Mutating a nanobody against a DUF5678 domain

The surface this nanobody covered was a patch of strands, helices and loops on a DUF5678 domain-containing protein from Cytophagales. It combined hydrophobic side chains, exposed backbone and several basic residues. All structures and binding effects here came from prediction and the scoring of modelled interfaces, and none was measured.

Target sequence: MNTLTIDQIKAQYPDEWVLVGNPSLSGATVLGGIVIDHSKDKREIAYRQPNWRAQFQSAITVFTGDKPKNRKFWL

Starting nanobody: QVQLAESGGGLVQPGGSLRLSCSASGGFDFSYLMGWYRQAPGKQRELVASILTGGGSNTNYADSVKGRFTISRDNVEKRVYLEMNNLKPEDTAVYYCNALVDGDNYWGQGTQVTVSS

A model of the two together, with the target as the first chain:
């Protein structure tokens, strides 16, 4: 499995949720990692990847598009 | 829904130590990033330290606190600690717990840390 930078991930999966395994971090910013799964709907990722811990030490979701500023209206 | 609870702030002399604690409650599907931000009067909120929880270990620190502050975790209790040593007046701020959980950010109420003679 290939480690991708966050820019490479954004290019491959624009405007999607991406589950990134064994991520590299700088502060609160994800710099890259291994793409485990991706979807327009983050709940699909949770359904498909219940056993991610079998292969990865950690896994974090990121959204590759612009996030809404007011999350109260986003959901 | 994730909820965060902070504790451990207070008044301390320069060179002193404090330990902050933050707990997160709620269900989590994946790993989550927890950390501490601080905001002094008239300044923007800045990252102090962060740690990836729910798996391996990744920590990060602001340059201004490296070597003085240590972030640690208890994955069983879903709790994160910030050990602050050799405190300086410029560390005076409201310290906020933050969690990035399944793509969403959550913030605590804040706890005041005051470093003064």
């Amino acid at each position: 499995m290939n480690t991708l930078t966050i820019d490479q991930i954004k290019a491959q999966y624009p405007d999607e949720w991406v589950l990134v395994g064994n991520p590299s971090l700088s502060g609160a910013t994800v710099l890259g990692g291994i793409v485990i799964d991706h979807s327009k709907d983050k709940r699909e990722i949770a359904y498909r990847q219940p056993n991610w811990r079998a292969q990865f030490q950690s896994a974090i979701t990121v959204f590759t598009g612009d996030k809404p500023k007011n999350r109260k209206f986003w959901l | 829904q994730v909820q965060l609870a902070e504790s451990g702030g207070g008044l301390v002399q320069p060179g002193g130590s404090l330990r902050l604690s933050c707990s997160a409650s709620g269900g989590f599907d994946f790993s989550y990033l927890m950390g501490w931000y601080r905001q002094a009067p008239g300044k923007q909120r800045e990252l102090v330290a962060s740690i990836l929880t729910g798996g391996g270990s990744n920590t990060n620190y602001a340059d201004s606190v490296k070597g003085r502050f240590t972030i640690s975790r208890d994955n069983v209790e879903k709790r994160v600690y910030l050990e602050m040593n050799n405190l300086k007046p410029e560390d005076t701020a409201v310290y906020y717990c933050n969690a990035l959980v399944d793509g969403d950010n959550y913030w605590g109420q804040g706890t005041q840390v005051t470093v003064s003679s």

Numbering runs sequentially along each chain rather than by an antibody scheme. In the starting model, the nanobody's CDR1 lay against the target's L19, I45, A46, W52 and A59, and CDR2 met target P23, L25, Q57 and S58. CDR3 reached target K42, K67 and R71. Every mutation was in the nanobody, and each mutant was built on and compared with the running best, initially the starting sequence.

1. F to Y at position 30 and S to H at position 31, both in CDR1, sent computed binding sharply down. F30 had nestled among the target's L19, I45, A46, W52 and T61, while S31 hydrogen bonded to the backbone of target A59. The mutant could not be placed reliably, so its new contacts were unknown. Tyrosine may have pushed a hydroxyl into a largely hydrophobic pocket, or histidine may have disturbed the bonding next door.

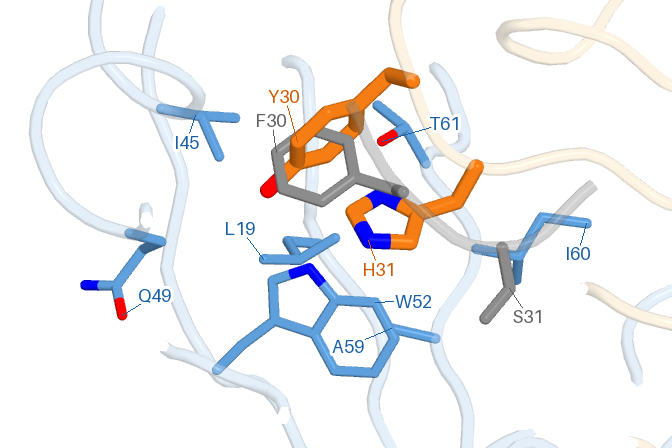
F to Y at position 30 and S to H at position 31 near target L19, W52 and A59, with old side chains gray, new ones orange and target residues blue. Only one of the repeated predictions is pictured each time, with dashes for its possible hydrogen bonds; only those that persist from model to model count as bonds in the text.

2. With F to L at position 30 and S to N at position 31, computed binding again went far down, and no dependable binding mode emerged. Leucine is hydrophobic but lacks the flat ring that had rested against target W52. Asparagine is polar, but its longer side chain may not have reproduced serine's fit at target A59.

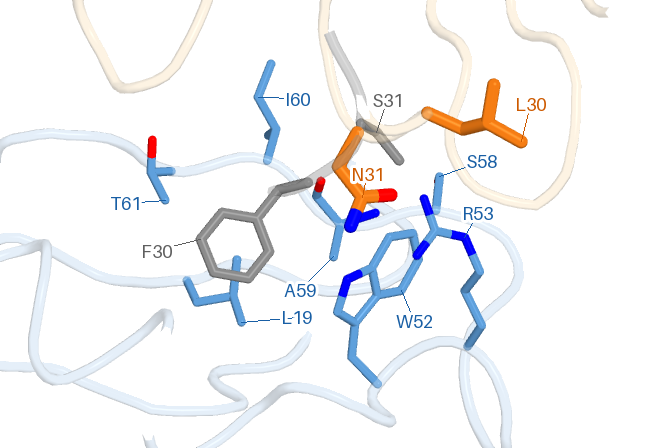
F to L at position 30 and S to N at position 31, laid onto the earlier pose near target L19, W52 and A59.

3. Computed binding went down steeply for L to I at position 52 in CDR2 plus D to G at position 102 in CDR3. L52 had leaned on target P23, L25 and S58, and D102 had made a backbone hydrogen bond with target K42. The new arrangement was uncertain. Isoleucine branches closer to the main chain than leucine, while glycine removes a charge and loosens a loop, so either could have mattered.

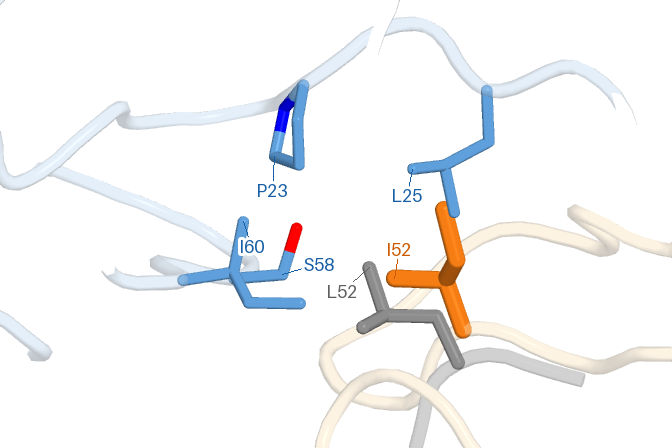
L to I at position 52, laid onto the earlier pose beside target P23, L25 and S58.

4. The CDR3 pair G to R at position 103 and D to A at position 104 took computed binding a long way down. G103 had made a backbone hydrogen bond with target K67, and D104 had only grazed target R71. Although the model offered no trustworthy new contacts, adding a positive charge and removing a negative one plausibly suited this basic region poorly.

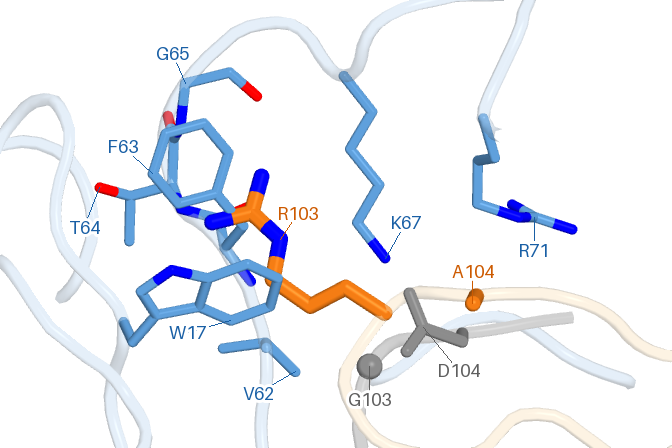
G to R at position 103 and D to A at position 104, laid onto the earlier pose near target W17, K67 and R71.

5. For F to N at position 30 with D to Q at position 102, computed binding went down heavily and the complex was poorly defined. A small polar amide replaced the ring that had sat among target L19, I45 and W52, and a neutral one replaced the acid near target K42. Both changes probably worked against their surroundings.

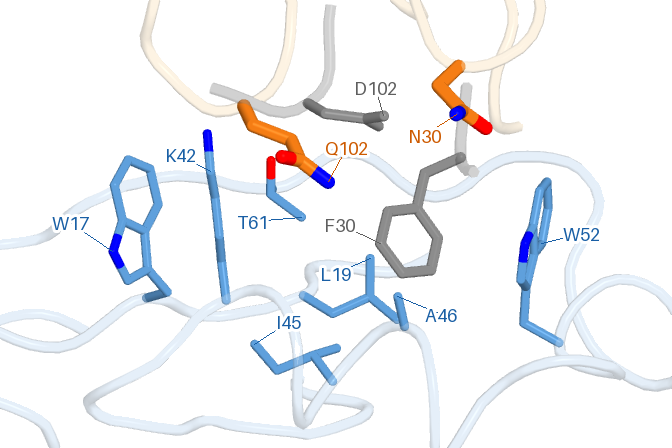
F to N at position 30 and D to Q at position 102, laid onto the earlier pose near target L19, K42 and W52.

6. F to Y at position 30 came with S to G at position 31, and computed binding went far down. Again the nanobody had no reliable placement. Glycine could not have crowded target A59, so excess bulk at position 31 could not explain every loss in this loop. The tyrosine, the missing serine hydroxyl or added flexibility remained candidates.

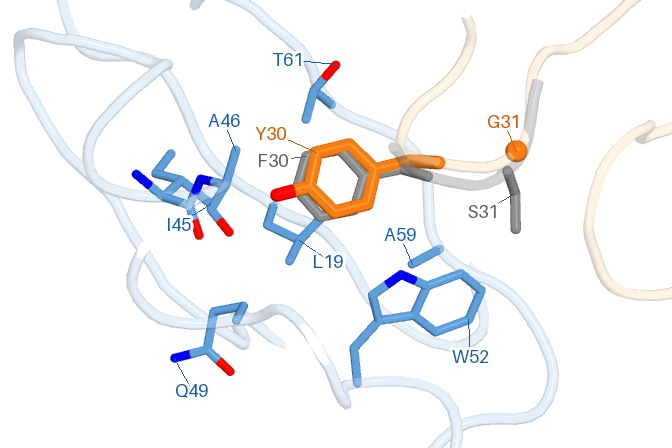
F to Y at position 30 and S to G at position 31 near target L19, W52 and A59.

7. After L to Y at position 33 in CDR1 and D to N at position 102, computed binding went down, though less drastically than in the earlier mutants. The new contacts could not be established. L33 had rested on the target's small A28, where a tyrosine may have fitted awkwardly. Asparagine kept aspartate's shape but gave up its charge near target K42.

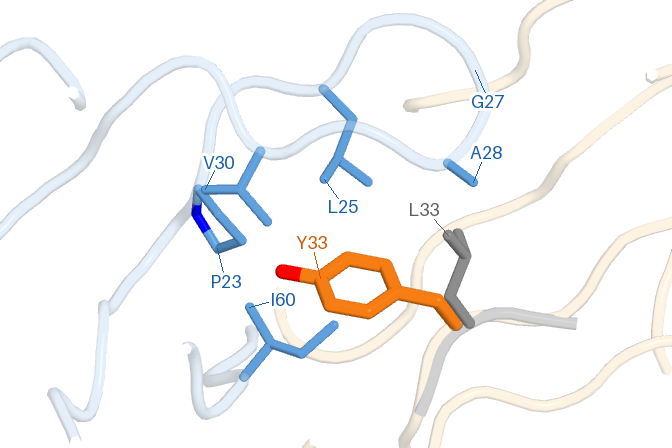
L to Y at position 33, laid onto the earlier pose near target L25, G27 and A28.

8. Computed binding went down by a wide margin with G to A at position 55 in CDR2 and N to G at position 105 in CDR3. G55 had only brushed target Q57 and S58, while N105 had made a backbone hydrogen bond with target R71. No credible complex was predicted, and these modest starting contacts did not explain so large a loss.

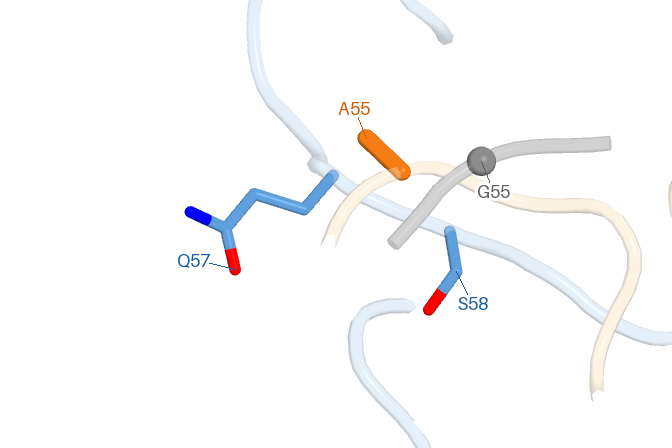
G to A at position 55 beside target Q57 and S58.

9. G to A at position 103 and N to A at position 105 drove computed binding far down, leaving the nanobody's position unresolved. The old residues had made backbone hydrogen bonds with target K67 and R71, respectively. Alanine retains the main-chain groups needed for such bonds, so a change in the shape of CDR3 was one possible cause.

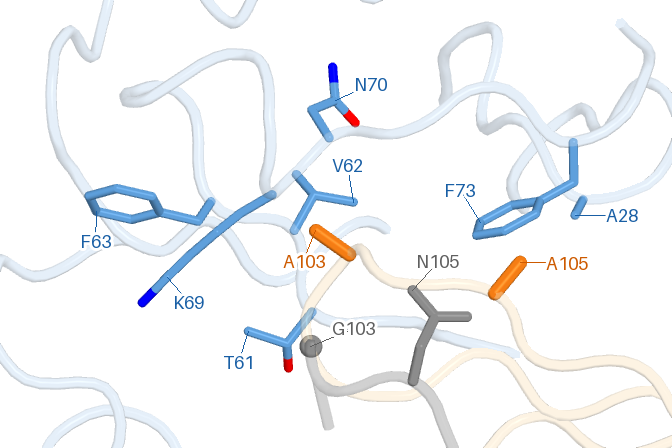
G to A at position 103 and N to A at position 105 near target A28, V62 and F63.

10. When D to W at position 29 in CDR1 was combined with N to H at position 105, computed binding went down sharply. D29 had lain against target A46 and made a backbone hydrogen bond with target W52. The mutant's contacts were uncertain, but a large indole may have crowded that spot, and histidine may have altered the approach to target R71.

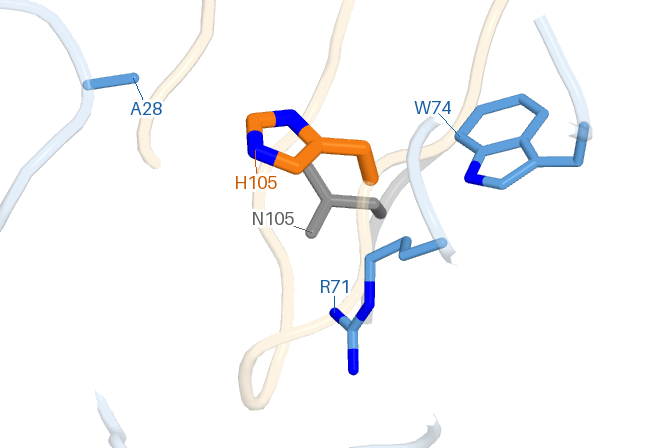
N to H at position 105 near target A28, R71 and W74.

11. S to R at position 31 plus S to A at position 50 in CDR2 also sent computed binding far down, with no convincing docking. S50 had made only glancing contact with target G27, whereas S31 had been closely engaged with target S58 and A59. That made the long, charged arginine the likelier cause, though it was not tested alone.

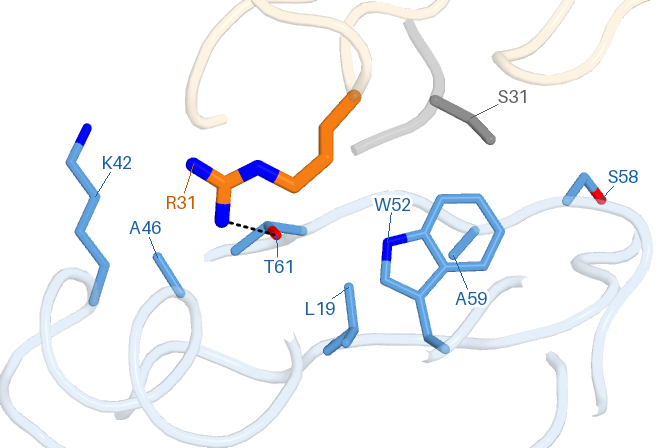
S to R at position 31 near target W52, S58 and A59.

12. With G to T at position 55 and L to F at position 100 in CDR3, computed binding went up. Where G55 had merely skimmed the target, T55 hydrogen bonded to the backbone of target Q57 through both its main chain and its side chain, replacing the link from nanobody G56. F100 lightly touched target I60, while L100 had lacked any consistent contact. Threonine's hydroxyl, which alanine could not offer, may have helped, but neither mutation was isolated. Both were carried forward in the new running best.

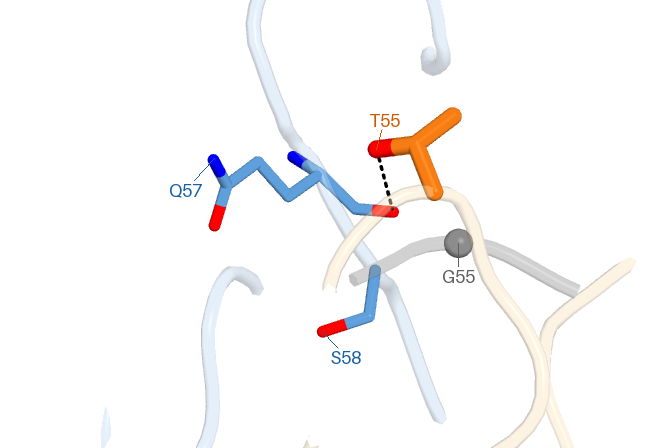
G to T at position 55 beside target Q57 and S58.

13. S to N at position 31 and T to Q at position 53 in CDR2 brought computed binding far down from the new running best. S31 had still been bonded to target A59, and T53 had just reached target S58. The model could not settle on a placement, perhaps because both longer side chains competed for space along the same target strand.

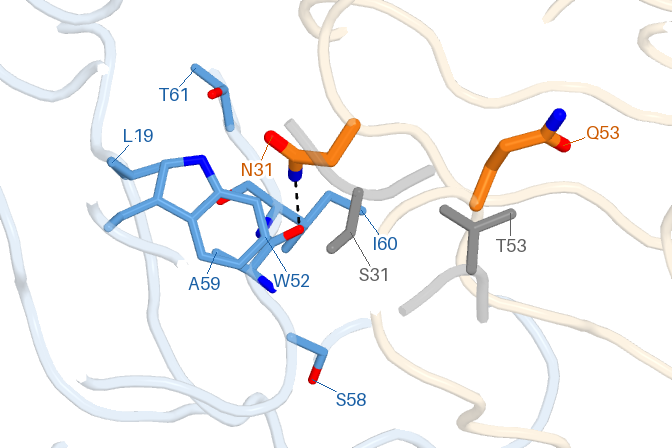
S to N at position 31 and T to Q at position 53 near target S58, A59 and I60.

14. For G to L at position 56 in CDR2 and G to S at position 103, computed binding went up strongly. L56 settled against target Q57, which glycine had only grazed. S103 hydrogen bonded to the backbone of target F63, whereas G103 in the running best had just brushed target W17. A small hydroxyl, absent from arginine and alanine, plausibly suited this spot. Elsewhere, nanobody T55 gained contact with target R53, and nanobody D102 came to rest on target W17 and formed a salt bridge with target K42. Nanobody N60 lost contact with target G27. The two mutations shared the credit, and this mutant became the running best.

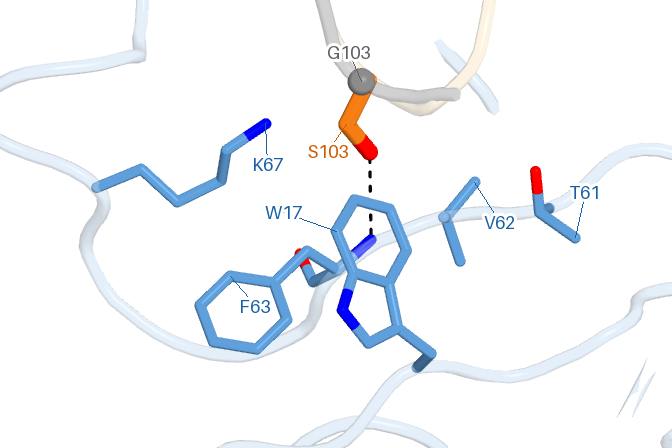
G to S at position 103 near target W17, V62 and F63.

15. Computed binding went far down with F to Y at position 30 and L to E at position 33. By now F30 also reached target Q49, and L33 still lay on target A28. The mutant gave no reliable geometry, but both mutations put polar groups into largely nonpolar contacts, where shedding water would probably have been costly.

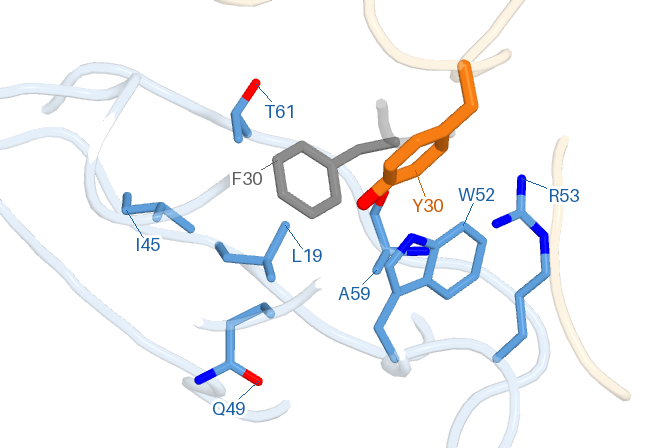
F to Y at position 30, laid onto the earlier pose near target L19, I45, Q49 and W52.

16. S to R at position 31 together with D to G at position 102 pulled computed binding down steeply, and the complex was again ill defined. Besides its contacts with target W17 and K42, D102 had hydrogen bonded to target T61. Glycine had no side chain to do that work, and arginine may have disrupted the bonding to target A59.

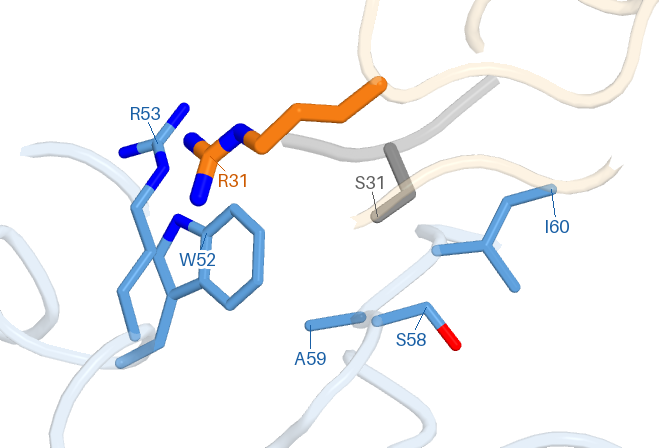
S to R at position 31, laid onto the earlier pose near target W52, S58 and A59.

17. With L to G at position 56 and D to Q at position 102, computed binding went a long way down. Restoring glycine removed the side chain that had covered target Q57, and neutral glutamine could not form aspartate's salt bridge with target K42. With no dependable model and two changes at once, leucine's own contribution stayed unknown.

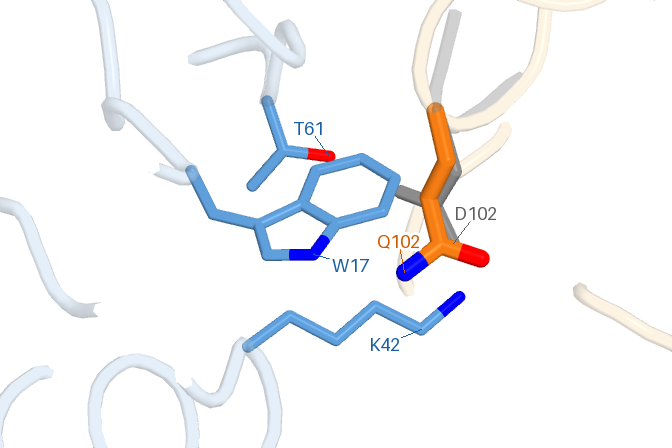
D to Q at position 102, laid onto the earlier pose near target W17, K42 and T61.

18. F to N at position 100 and N to L at position 105 moved computed binding down. In the running best, F100 had lain against target A28 and I60, but N100 only grazed A28. L105 lost asparagine's light contacts with target A28 and W74. Elsewhere, nanobody L33, T55 and N60 gained contact with target L25, Q57 and G27, respectively, while nanobody F30, S31 and L52 lost touch with target Q49, S58 and L25. Losing the ring's hydrophobic cover probably contributed to the drop.

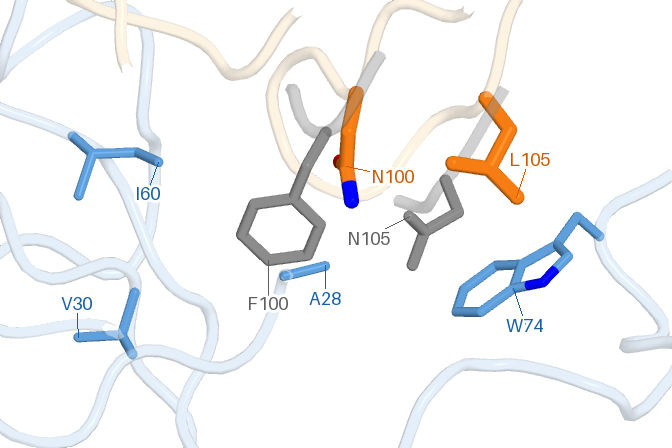
F to N at position 100 and N to L at position 105 near target A28, I60 and W74.

19. F to Y at position 30 paired with T to A at position 53 sent computed binding far down, with no reliable placement. T53 had made only slight contact with target S58, whereas F30 had been surrounded by target L19, I45, W52 and their neighbours. Suspicion therefore fell mainly on the added hydroxyl, though threonine may also have supported the shape of CDR2.

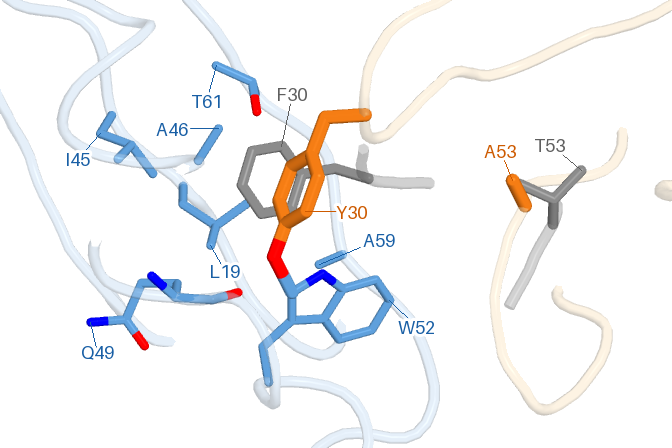
F to Y at position 30 and T to A at position 53, with target L19, I45, W52 and A59 drawn.

The best design overall was mutant 14, which carried G to T at position 55, G to L at position 56, L to F at position 100 and G to S at position 103. Its computed binding was far above that of the start, although its predicted interface was only moderately confident.

Final nanobody: QVQLAESGGGLVQPGGSLRLSCSASGGFDFSYLMGWYRQAPGKQRELVASILTGTLSNTNYADSVKGRFTISRDNVEKRVYLEMNNLKPEDTAVYYCNAFVDSDNYWGQGTQVTVSS

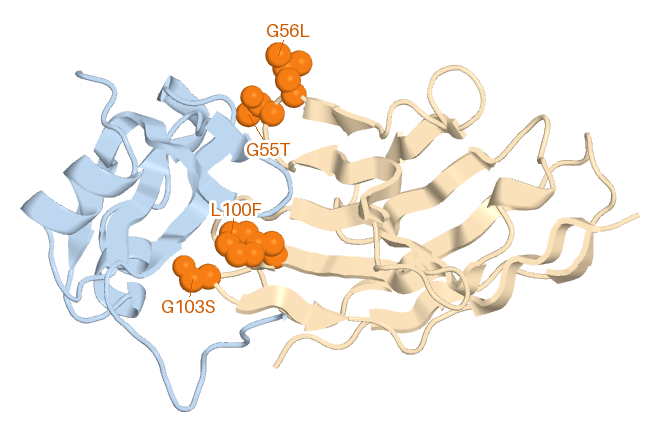
The whole final complex, with the target pale blue, the nanobody pale orange and the side chains that differ from the start shown as orange spheres.

For this target, the predictions favored a hydrophobic anchor flanked by hydrogen bonds to exposed backbone. The anchor was the nanobody's F30, in the pocket around target L19, I45, A46 and W52. Small hydroxyl-bearing residues suited the backbone sites, with nanobody S31 at target A59, T55 at target Q57 and S103 at target F63. Hydrophobic side chains extended the interface, with nanobody L33 on target A28, L52 on target P23 and L25, L56 on target Q57, and F100 on target A28 and I60. Acids suited the basic region, where nanobody D102 and D104 formed salt bridges with target K42 and K67, respectively.

The predictions argued against replacing the nanobody's F30, even with tyrosine, changing its S31, or removing the charge at position 102. They also disfavored polar replacements at positions 33 and 100 and arginine at position 103. Every mutation was tested as part of a pair, and most losing mutants could not be placed reliably, so these remained inferences, strongest for the repeatedly tested positions 30, 31 and 102.